# A nanobody against an Amycolatopsis NlpC/P60 domain-containing protein

Target sequence: MLSAVMVALFSGVAVQASAAPVDYEQVGDLAHTQYELGKPFVYGAAGPNSFDDSGLVKWCYAQFGVPLPRTATAQYTASRAIPDEQRRKGDLVFSGRSAVGIYYDNGDMVIPLPETGKVSLVTVKDTMTTRTLRR

Starting nanobody sequence: QVQLQESGGGLVQPGGSLRLSCAASGRTISGDSSSWFRQAPGKEREFVATAIAGIDKTFYADSVQGRFTVSRDNAKNTVYLQMNSLKPEDTAVYYCAILVPYSISDYPTYWGQGTQVTVSS

Structure prediction before any mutation:
């Protein structure tokens, strides 16, 4: 729980430096697997059998011990902005504050979409912003 | 209600092997993600390995890749961590964790009590 807004109580502290997780590439790989398996979009779902956009984010990160809040808006608040050129596999890509995907590779992100009915692999657009949970 | 009991920890020389067990009661865990974490003194708890619910996929922390293997025995309702080529840096309390899909939107994590692994240099 506290981990979702973790270090909030730690206010002003940059970091648990050397011990902090620094590479979430496996989160991106797990998300891509859900796309490969054709998992369905279901509003309100957070896995393992079906997902909405923020549910996929929450589920994937939870597998690696990183708890996140349920909604895209709360996930936006829990993450920090980074320049697009620093984006790495596993980082979050937002359209506004209400739609979120997990960055994969080659300018593509994984996101469950109601339009396709399933977890999809789509191109990140210039209007989207990159945010990270990496320290 | 769900209870996890780790065992198999102990003292081992560098290069040695241990197999940790996590026996679950109160729930059949074959449909749950099963994970291992560890915590060394003065450090935060860190991810070690996970077997993902419903698919044949496992992930490992970089520091243990190729040396550790997570597996399970559904008949015994037990998750294992095989640890080979142990190093002093692997010294920690190891925790079993199970992600339980309580509903389509809620899956709390249940933790074991931990088992100490000490690799003496």
């Amino acid at each position: 729980m506290l981990s979702a807004v973790m270090v909030a109580l730690f206010s002003g502290v940059a970091v648990q430096a050397s011990a902090a997780p620094v590479d979430y590439e496996q989160v991106g790989d797990l998300a891509h697997t859900q796309y490969e398996l054709g998992k369905p979009f279901v509003y309100g779902a957070a896995g393992p059998n079906s997902f909405d956009d923020s549910g996929l984010v929450k589920w994937c990160y939870a597998q690696f011990g990183v708890p996140l809040p349920r909604t895209a808006t709360a996930q936006y608040t829990a993450s920090r902005a980074i320049p697009d050129e620093q984006r790495r596999k596993g980082d979050l890509v937002f359209s506004g504050r209400s739609a979120v995907g997990i960055y994969y590779d080659n300018g593509d992100m994984v996101i469950p979409l109601p339009e396709t009915g399933k977890v999809s692999l789509v191109t990140v657009k210039d209007t989207m912003t990159t945010r990270t949970l990496r320290r | 209600q769900v209870q996890l009991q780790e065992s198999g920890g102990g003292l081992v020389q560098p290069g040695g092997s241990l197999r940790l067990s996590c026996a679950a009661s109160g729930r059949t865990i074959s449909g749950d993600s099963s994970s291992w974490f560890r915590q060394a003194p003065g450090k935060e708890r860190e991810f070690v390995a996970t077997a993902i619910a419903g698919i044949d996929k496992t992930f490992y922390a970089d520091s243990v890749q190729g040396r550790f293997t997570v597996s399970r025995d559904n008949a015994k309702n037990t998750v294992y961590l095989q640890m080979n080529s142990l190093k002093p840096e692997d010294t920690a309390v190891y925790y079993c964790a199970i992600l339980v899909p309580y509903s389509i939107s809620d899956y709390p994590t249940y933790w074991g009590q931990g088992t100490q692994v000490t690799v003496s240099s």

The site combined a helical face of the target, including L30, K58, W59, Q63 and F64, with loops carrying A45, A46 and R70. The nanobody met it through all three CDRs and part of its framework. Numbering ran sequentially along each chain and followed no antibody scheme.

All structures and binding changes were computed, and none was confirmed by measurement. Each round was compared with the parent sequence, the best design up to that point.

## CDR2 position 59 and the CDR3 loop

Round 1 changed F to L at position 59, where the binder's ring lay against target Q26, L30 and F64. The variant showed greatly reduced predicted binding. No reliable model of the complex emerged, suggesting that leucine, although hydrophobic, could not replace the broad, flat ring.

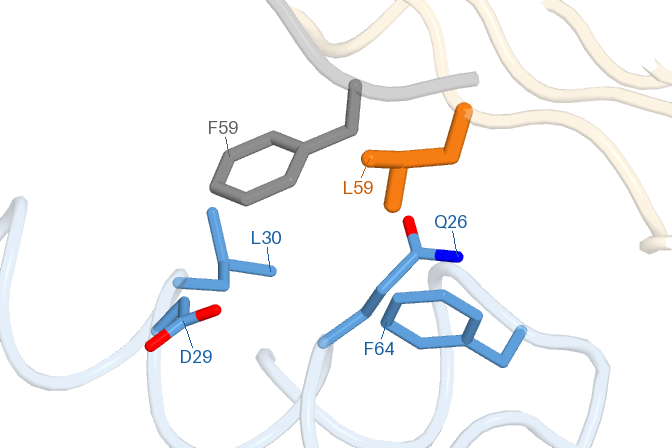
F to L at position 59 beside target Q26, D29, L30 and F64, with the old side chain gray, the new one orange and target residues blue. Throughout, dashed lines are the polar contacts of just the one model drawn; the text counts only contacts that most of the models share.

Round 2 changed S to K at position 105, a CDR3 residue that only brushed target G44, A46 and R70. The variant was about equal to the parent sequence in predicted binding and was not kept. The pose shifted: the lysine grazed target K58, binder D106 formed a salt bridge with K58, and binder Y107 hydrogen-bonded to the backbone of target A46. These new contacts brought no apparent net gain.

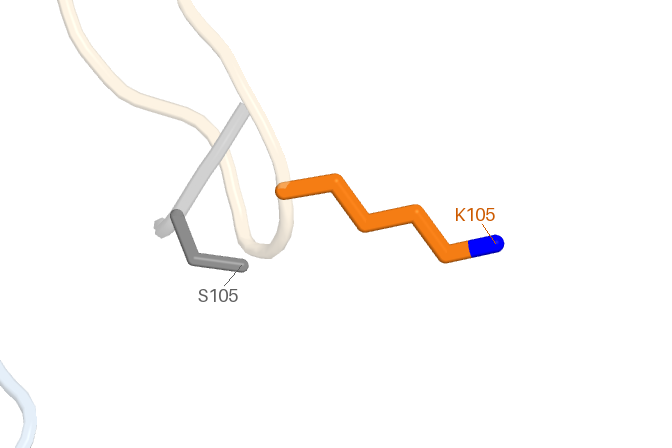
S to K at position 105, with the old binder laid onto the new pose and no target residue close enough to draw.

Round 3 changed Y to I at position 107. The tyrosine rested on target A46, K58 and W59 and hydrogen-bonded to the backbone of K58 and W59. Swapping in isoleucine was predicted to leave a weaker binder. It still touched K58 and W59 but lost A46 and the hydrogen bonds, despite a new salt bridge from binder D106 to K58. A shorter, branched side chain probably filled this space less well than a ring.

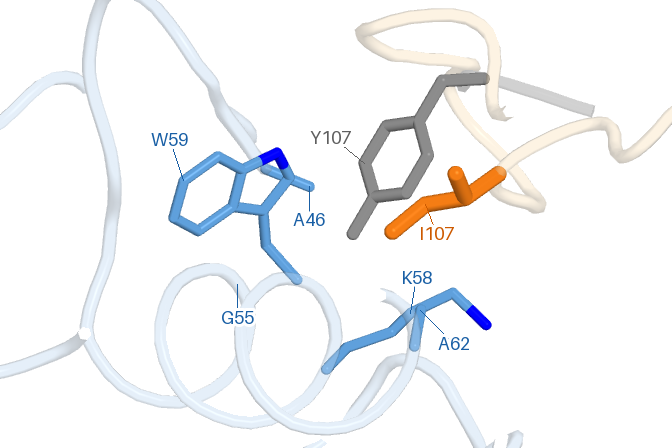
Y to I at position 107, with target A46, G55, K58, W59 and A62.

Round 4 changed Y to V at position 102, a CDR3 position with no persistent target contact. The variant showed improved predicted binding and became the parent sequence. Valine made no persistent contact either, so the contacts left the gain unexplained.

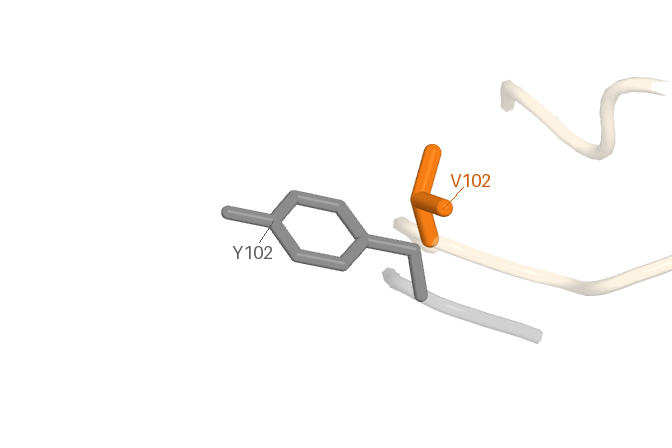
Y to V at position 102, with no target residue close enough to draw.

Round 5 changed P to I at position 108, which also lacked a lasting target contact. The variant was a stronger predicted binder than the parent sequence and replaced it. Isoleucine stayed off the target, but binder S105 gained a backbone hydrogen bond to target R70, while binder Y107 lost touch with A46. Removing proline's backbone constraint may have let CDR3 settle differently.

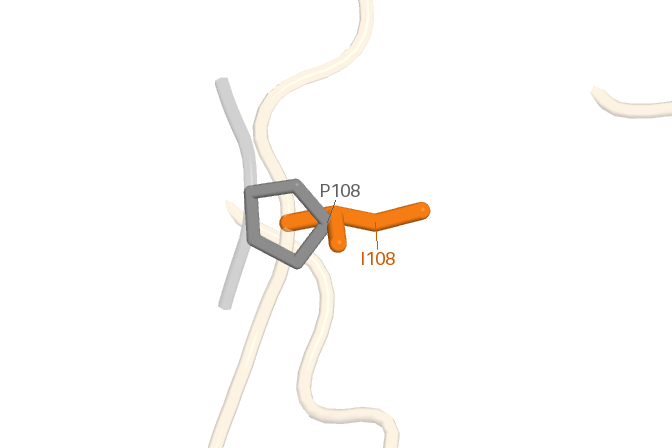
P to I at position 108, with no target residue close enough to draw.

## Around target Q63 and its flanks

Round 6 changed S to Q at position 33 in CDR1, where serine hydrogen-bonded to target Q63. Swapping in glutamine was predicted to weaken binding greatly, and the binder could no longer be placed with confidence. Glutamine can also form hydrogen bonds, but it was probably too long for this space.

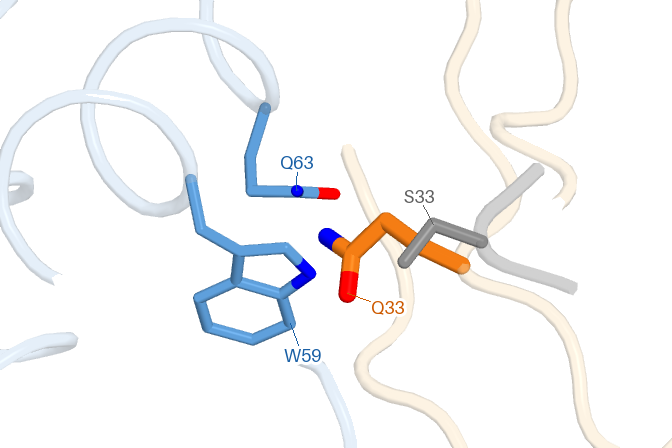
S to Q at position 33, with target W59 and Q63.

Round 7 combined I to E at position 55 with I to N at position 104. Binder I55 touched target L37, while I104 lay against target A45 and shared a backbone hydrogen bond with A46. The variant showed reduced predicted binding. E55 kept L37 and added a hydrogen bond to target Q34 and a salt bridge with K39. N104 kept the backbone bond but lost A45. Elsewhere, binder Y107 regained A46 and binder A53 lost target P48. The polar gains may not have repaid the lost hydrophobic contact, though neither mutation was tested alone.

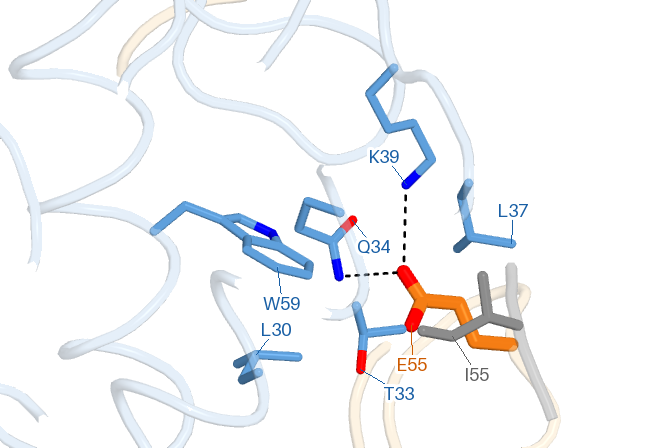
I to E at position 55, with target L30, T33, Q34, L37, K39 and W59.

Round 8 combined T to H at position 50 with Y to L at position 107. The threonine only grazed target Q63; the tyrosine lay against target K58, W59 and A62 and hydrogen-bonded to the K58 backbone. The variant was a far weaker predicted binder than the parent sequence, with no dependable placement on the target. Crowding by histidine, loss of the tyrosine ring, or both could have been responsible.

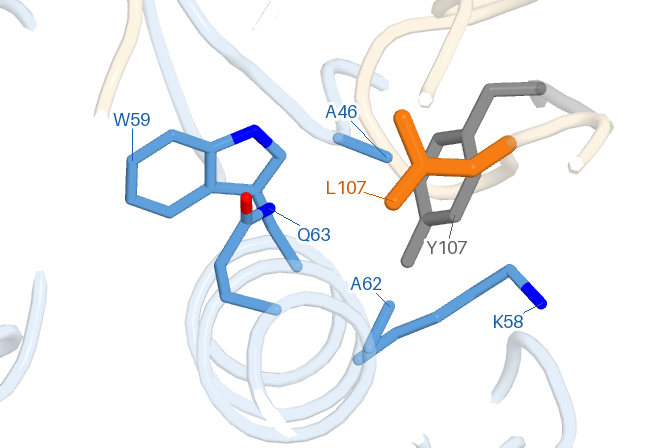
Y to L at position 107, with the variant laid onto the earlier design's pose beside target A46, K58, W59, A62 and Q63.

Round 9 changed I to N at position 52, where isoleucine nestled against target L30, W59 and Q63. Swapping in asparagine was predicted to leave a much weaker binder. It kept L30 and hydrogen-bonded to Q63 but no longer reached W59. A hydrogen bond seemed a poor exchange for a close hydrophobic fit.

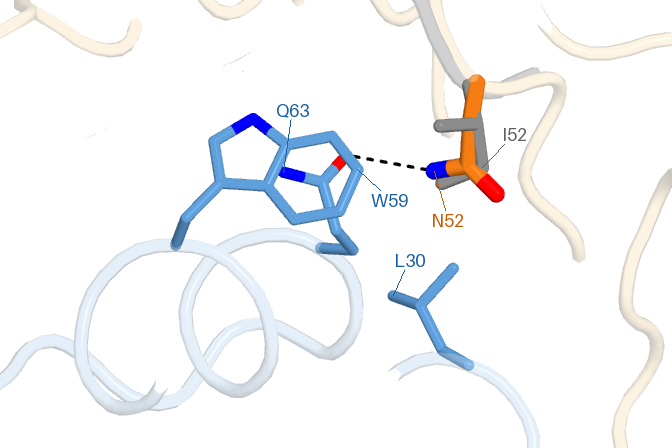
I to N at position 52, with target L30, W59 and Q63.

## The helical face

Round 10 changed F to Y at position 59, whose ring then touched target Q26, D29, L30 and F64. The variant showed essentially unchanged predicted binding and was not kept. Tyrosine retained Q26, L30 and F64, though not D29. Set beside the leucine result, this suggested that the ring mattered and an added hydroxyl was tolerated.

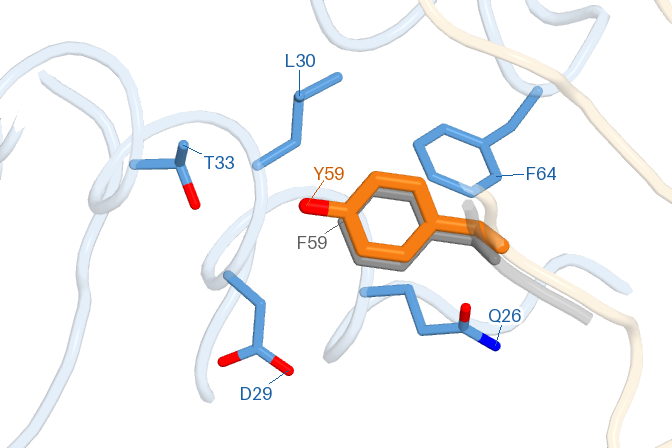
F to Y at position 59, with target Q26, D29, L30, T33 and F64.

Round 11 combined T to I at position 50 with Y to F at position 107. The threonine still just reached target Q63, and the tyrosine still met target K58, W59 and A62, with its hydrogen bond to the K58 backbone. The variant was a stronger predicted binder and became the parent sequence. I50 settled against Q63. F107 gave up the hydrogen bond but touched A46 as well as K58, W59 and A62, while binder A53 lost target P48. Better nonpolar packing was a plausible cause, but the credit could not be divided between the mutations.

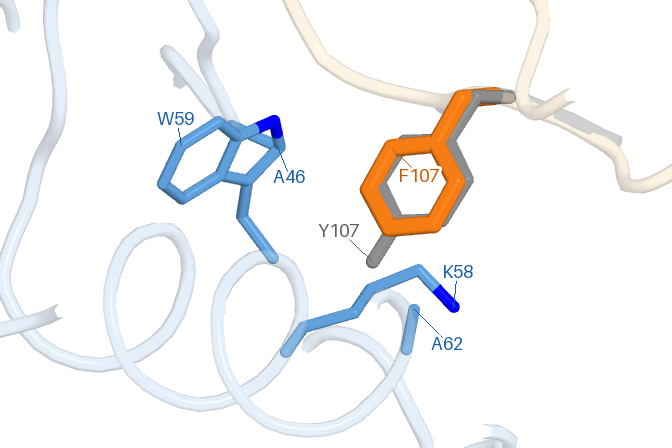
Y to F at position 107, with target A46, K58, W59 and A62.

Round 12 combined I to F at position 50 with I to R at position 52. Both isoleucines touched target Q63, and I52 also met L30 and W59. Swapping in this pair was predicted to weaken binding greatly, and no trustworthy complex was modelled. Either larger residue may have crowded the site, and arginine also brought charge to a hydrophobic patch.

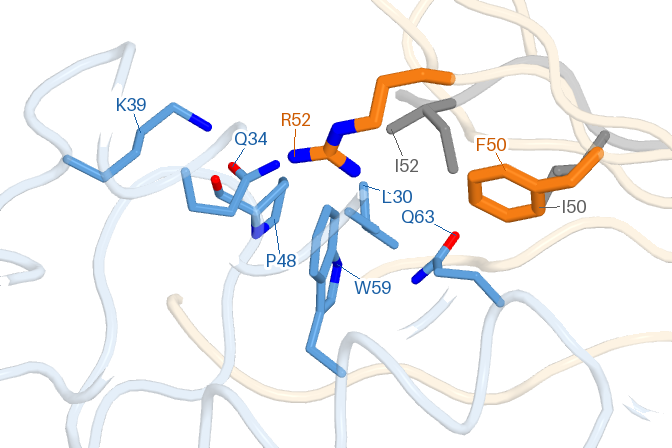
I to R at position 52 and I to F at position 50, with the variant laid onto the earlier design's pose beside target L30, Q34, K39, P48, W59 and Q63.

Round 13 changed F to T at position 59, replacing the ring that covered target Q26, D29, L30 and F64. The variant showed sharply reduced predicted binding. Threonine only skimmed Q26 and F64; binder E44 also lost target A19, and binder I52 lost Q63. The ring apparently helped seat other parts of the interface.

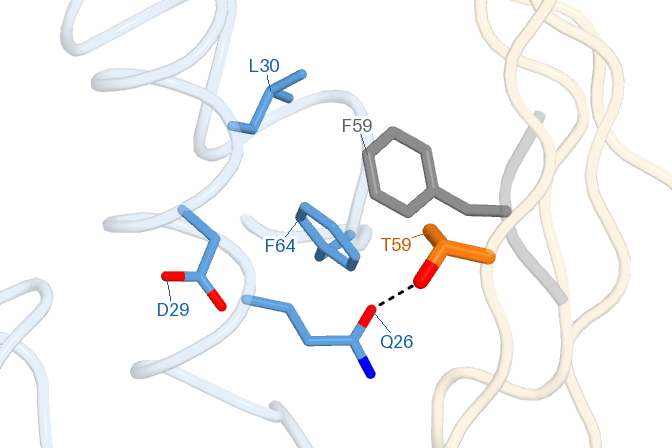
F to T at position 59, with target Q26, D29, L30 and F64.

Round 14 changed I to L at position 52, again at the contact with target L30, W59 and Q63. The variant was a far weaker predicted binder than the parent sequence. Leucine touched only L30. Since the two residues are isomers, hydrophobicity alone seemed insufficient: isoleucine's branch near the backbone, which asparagine also lacked, probably supplied the fit.

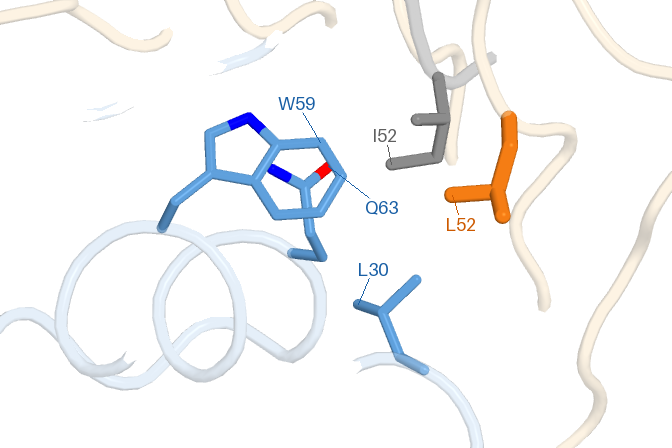
I to L at position 52, with target L30, W59 and Q63.

## The R70 edge and the Q63 contact

Round 15 changed S to M at position 105, which had a backbone hydrogen bond to target R70. Swapping in methionine was predicted to leave an about equally good binder, and the parent sequence stayed. Methionine kept the bond and added contact with target G44. As with lysine, side-chain identity seemed to matter little here.

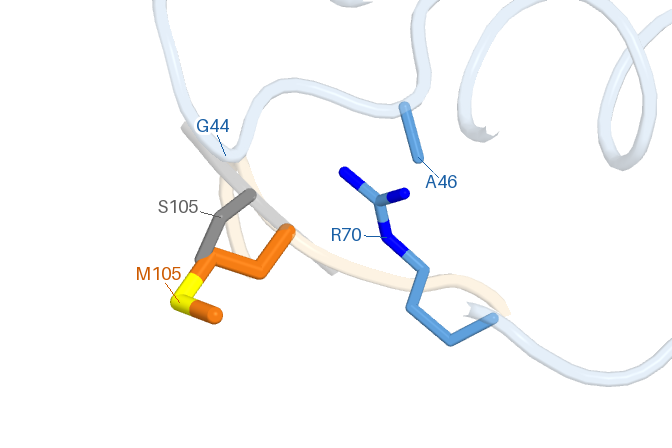
S to M at position 105, with target G44, A46 and R70.

Round 16 combined I to L at position 50 with L to P at position 99. Both original residues lay against target Q63, and L99 also met A62. The variant showed reduced predicted binding. L50 touched Q63 and F64, but P99 only grazed Q63. Binder S35 gained a hydrogen bond to the Q63 backbone, while binder S33 lost its bond to Q63 and I52 lost both W59 and Q63. The packing around Q63 appeared disturbed, by either mutation or both.

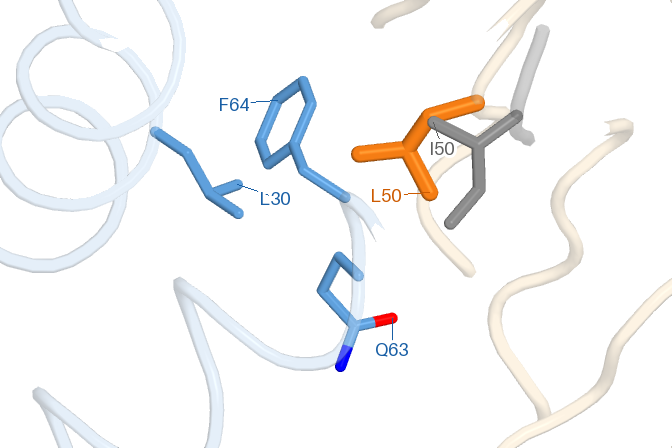
I to L at position 50, with target L30, Q63 and F64.

## The whole interface

The best design came from round 11 and carried T to I at position 50, Y to V at position 102, Y to F at position 107 and P to I at position 108. Its interface was confidently modelled, and its predicted binding was far better than that of the starting nanobody.

Final nanobody sequence: QVQLQESGGGLVQPGGSLRLSCAASGRTISGDSSSWFRQAPGKEREFVAIAIAGIDKTFYADSVQGRFTVSRDNAKNTVYLQMNSLKPEDTAVYYCAILVPVSISDFITYWGQGTQVTVSS

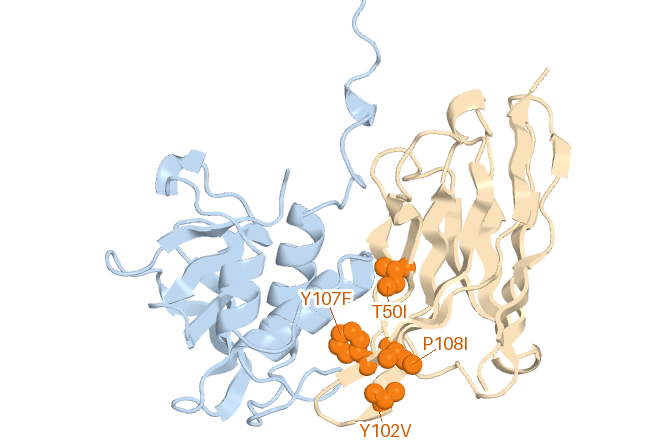
The final complex, with the target pale blue, the binder pale orange and side chains that differ from the start as orange spheres.

The predictions favored closely fitted nonpolar side chains on the target's helical face: an aromatic F or Y at binder position 59 against target Q26, L30 and F64, and isoleucine at 52 against L30, W59 and Q63. They also favored a ring at 107 against K58, W59 and A62, with F107 and I50 succeeding as a pair. Around target Q63, they favored the small hydrogen-bonding S33 and, less certainly, L99.

At the binder's edges, the predictions supported keeping I55 and I104, although these were changed only together. Position 105 tolerated varied side chains, and V102 and I108 helped without steady target contact. Framework F37 and F47 lay against target F64 but went untested.

The changes to avoid were loss of the ring at 59 or 107, reshaping of I52, a longer residue at 33 and, tentatively, a ring at 50. Added salt bridges and hydrogen bonds did not rescue predicted binding where close packing was lost.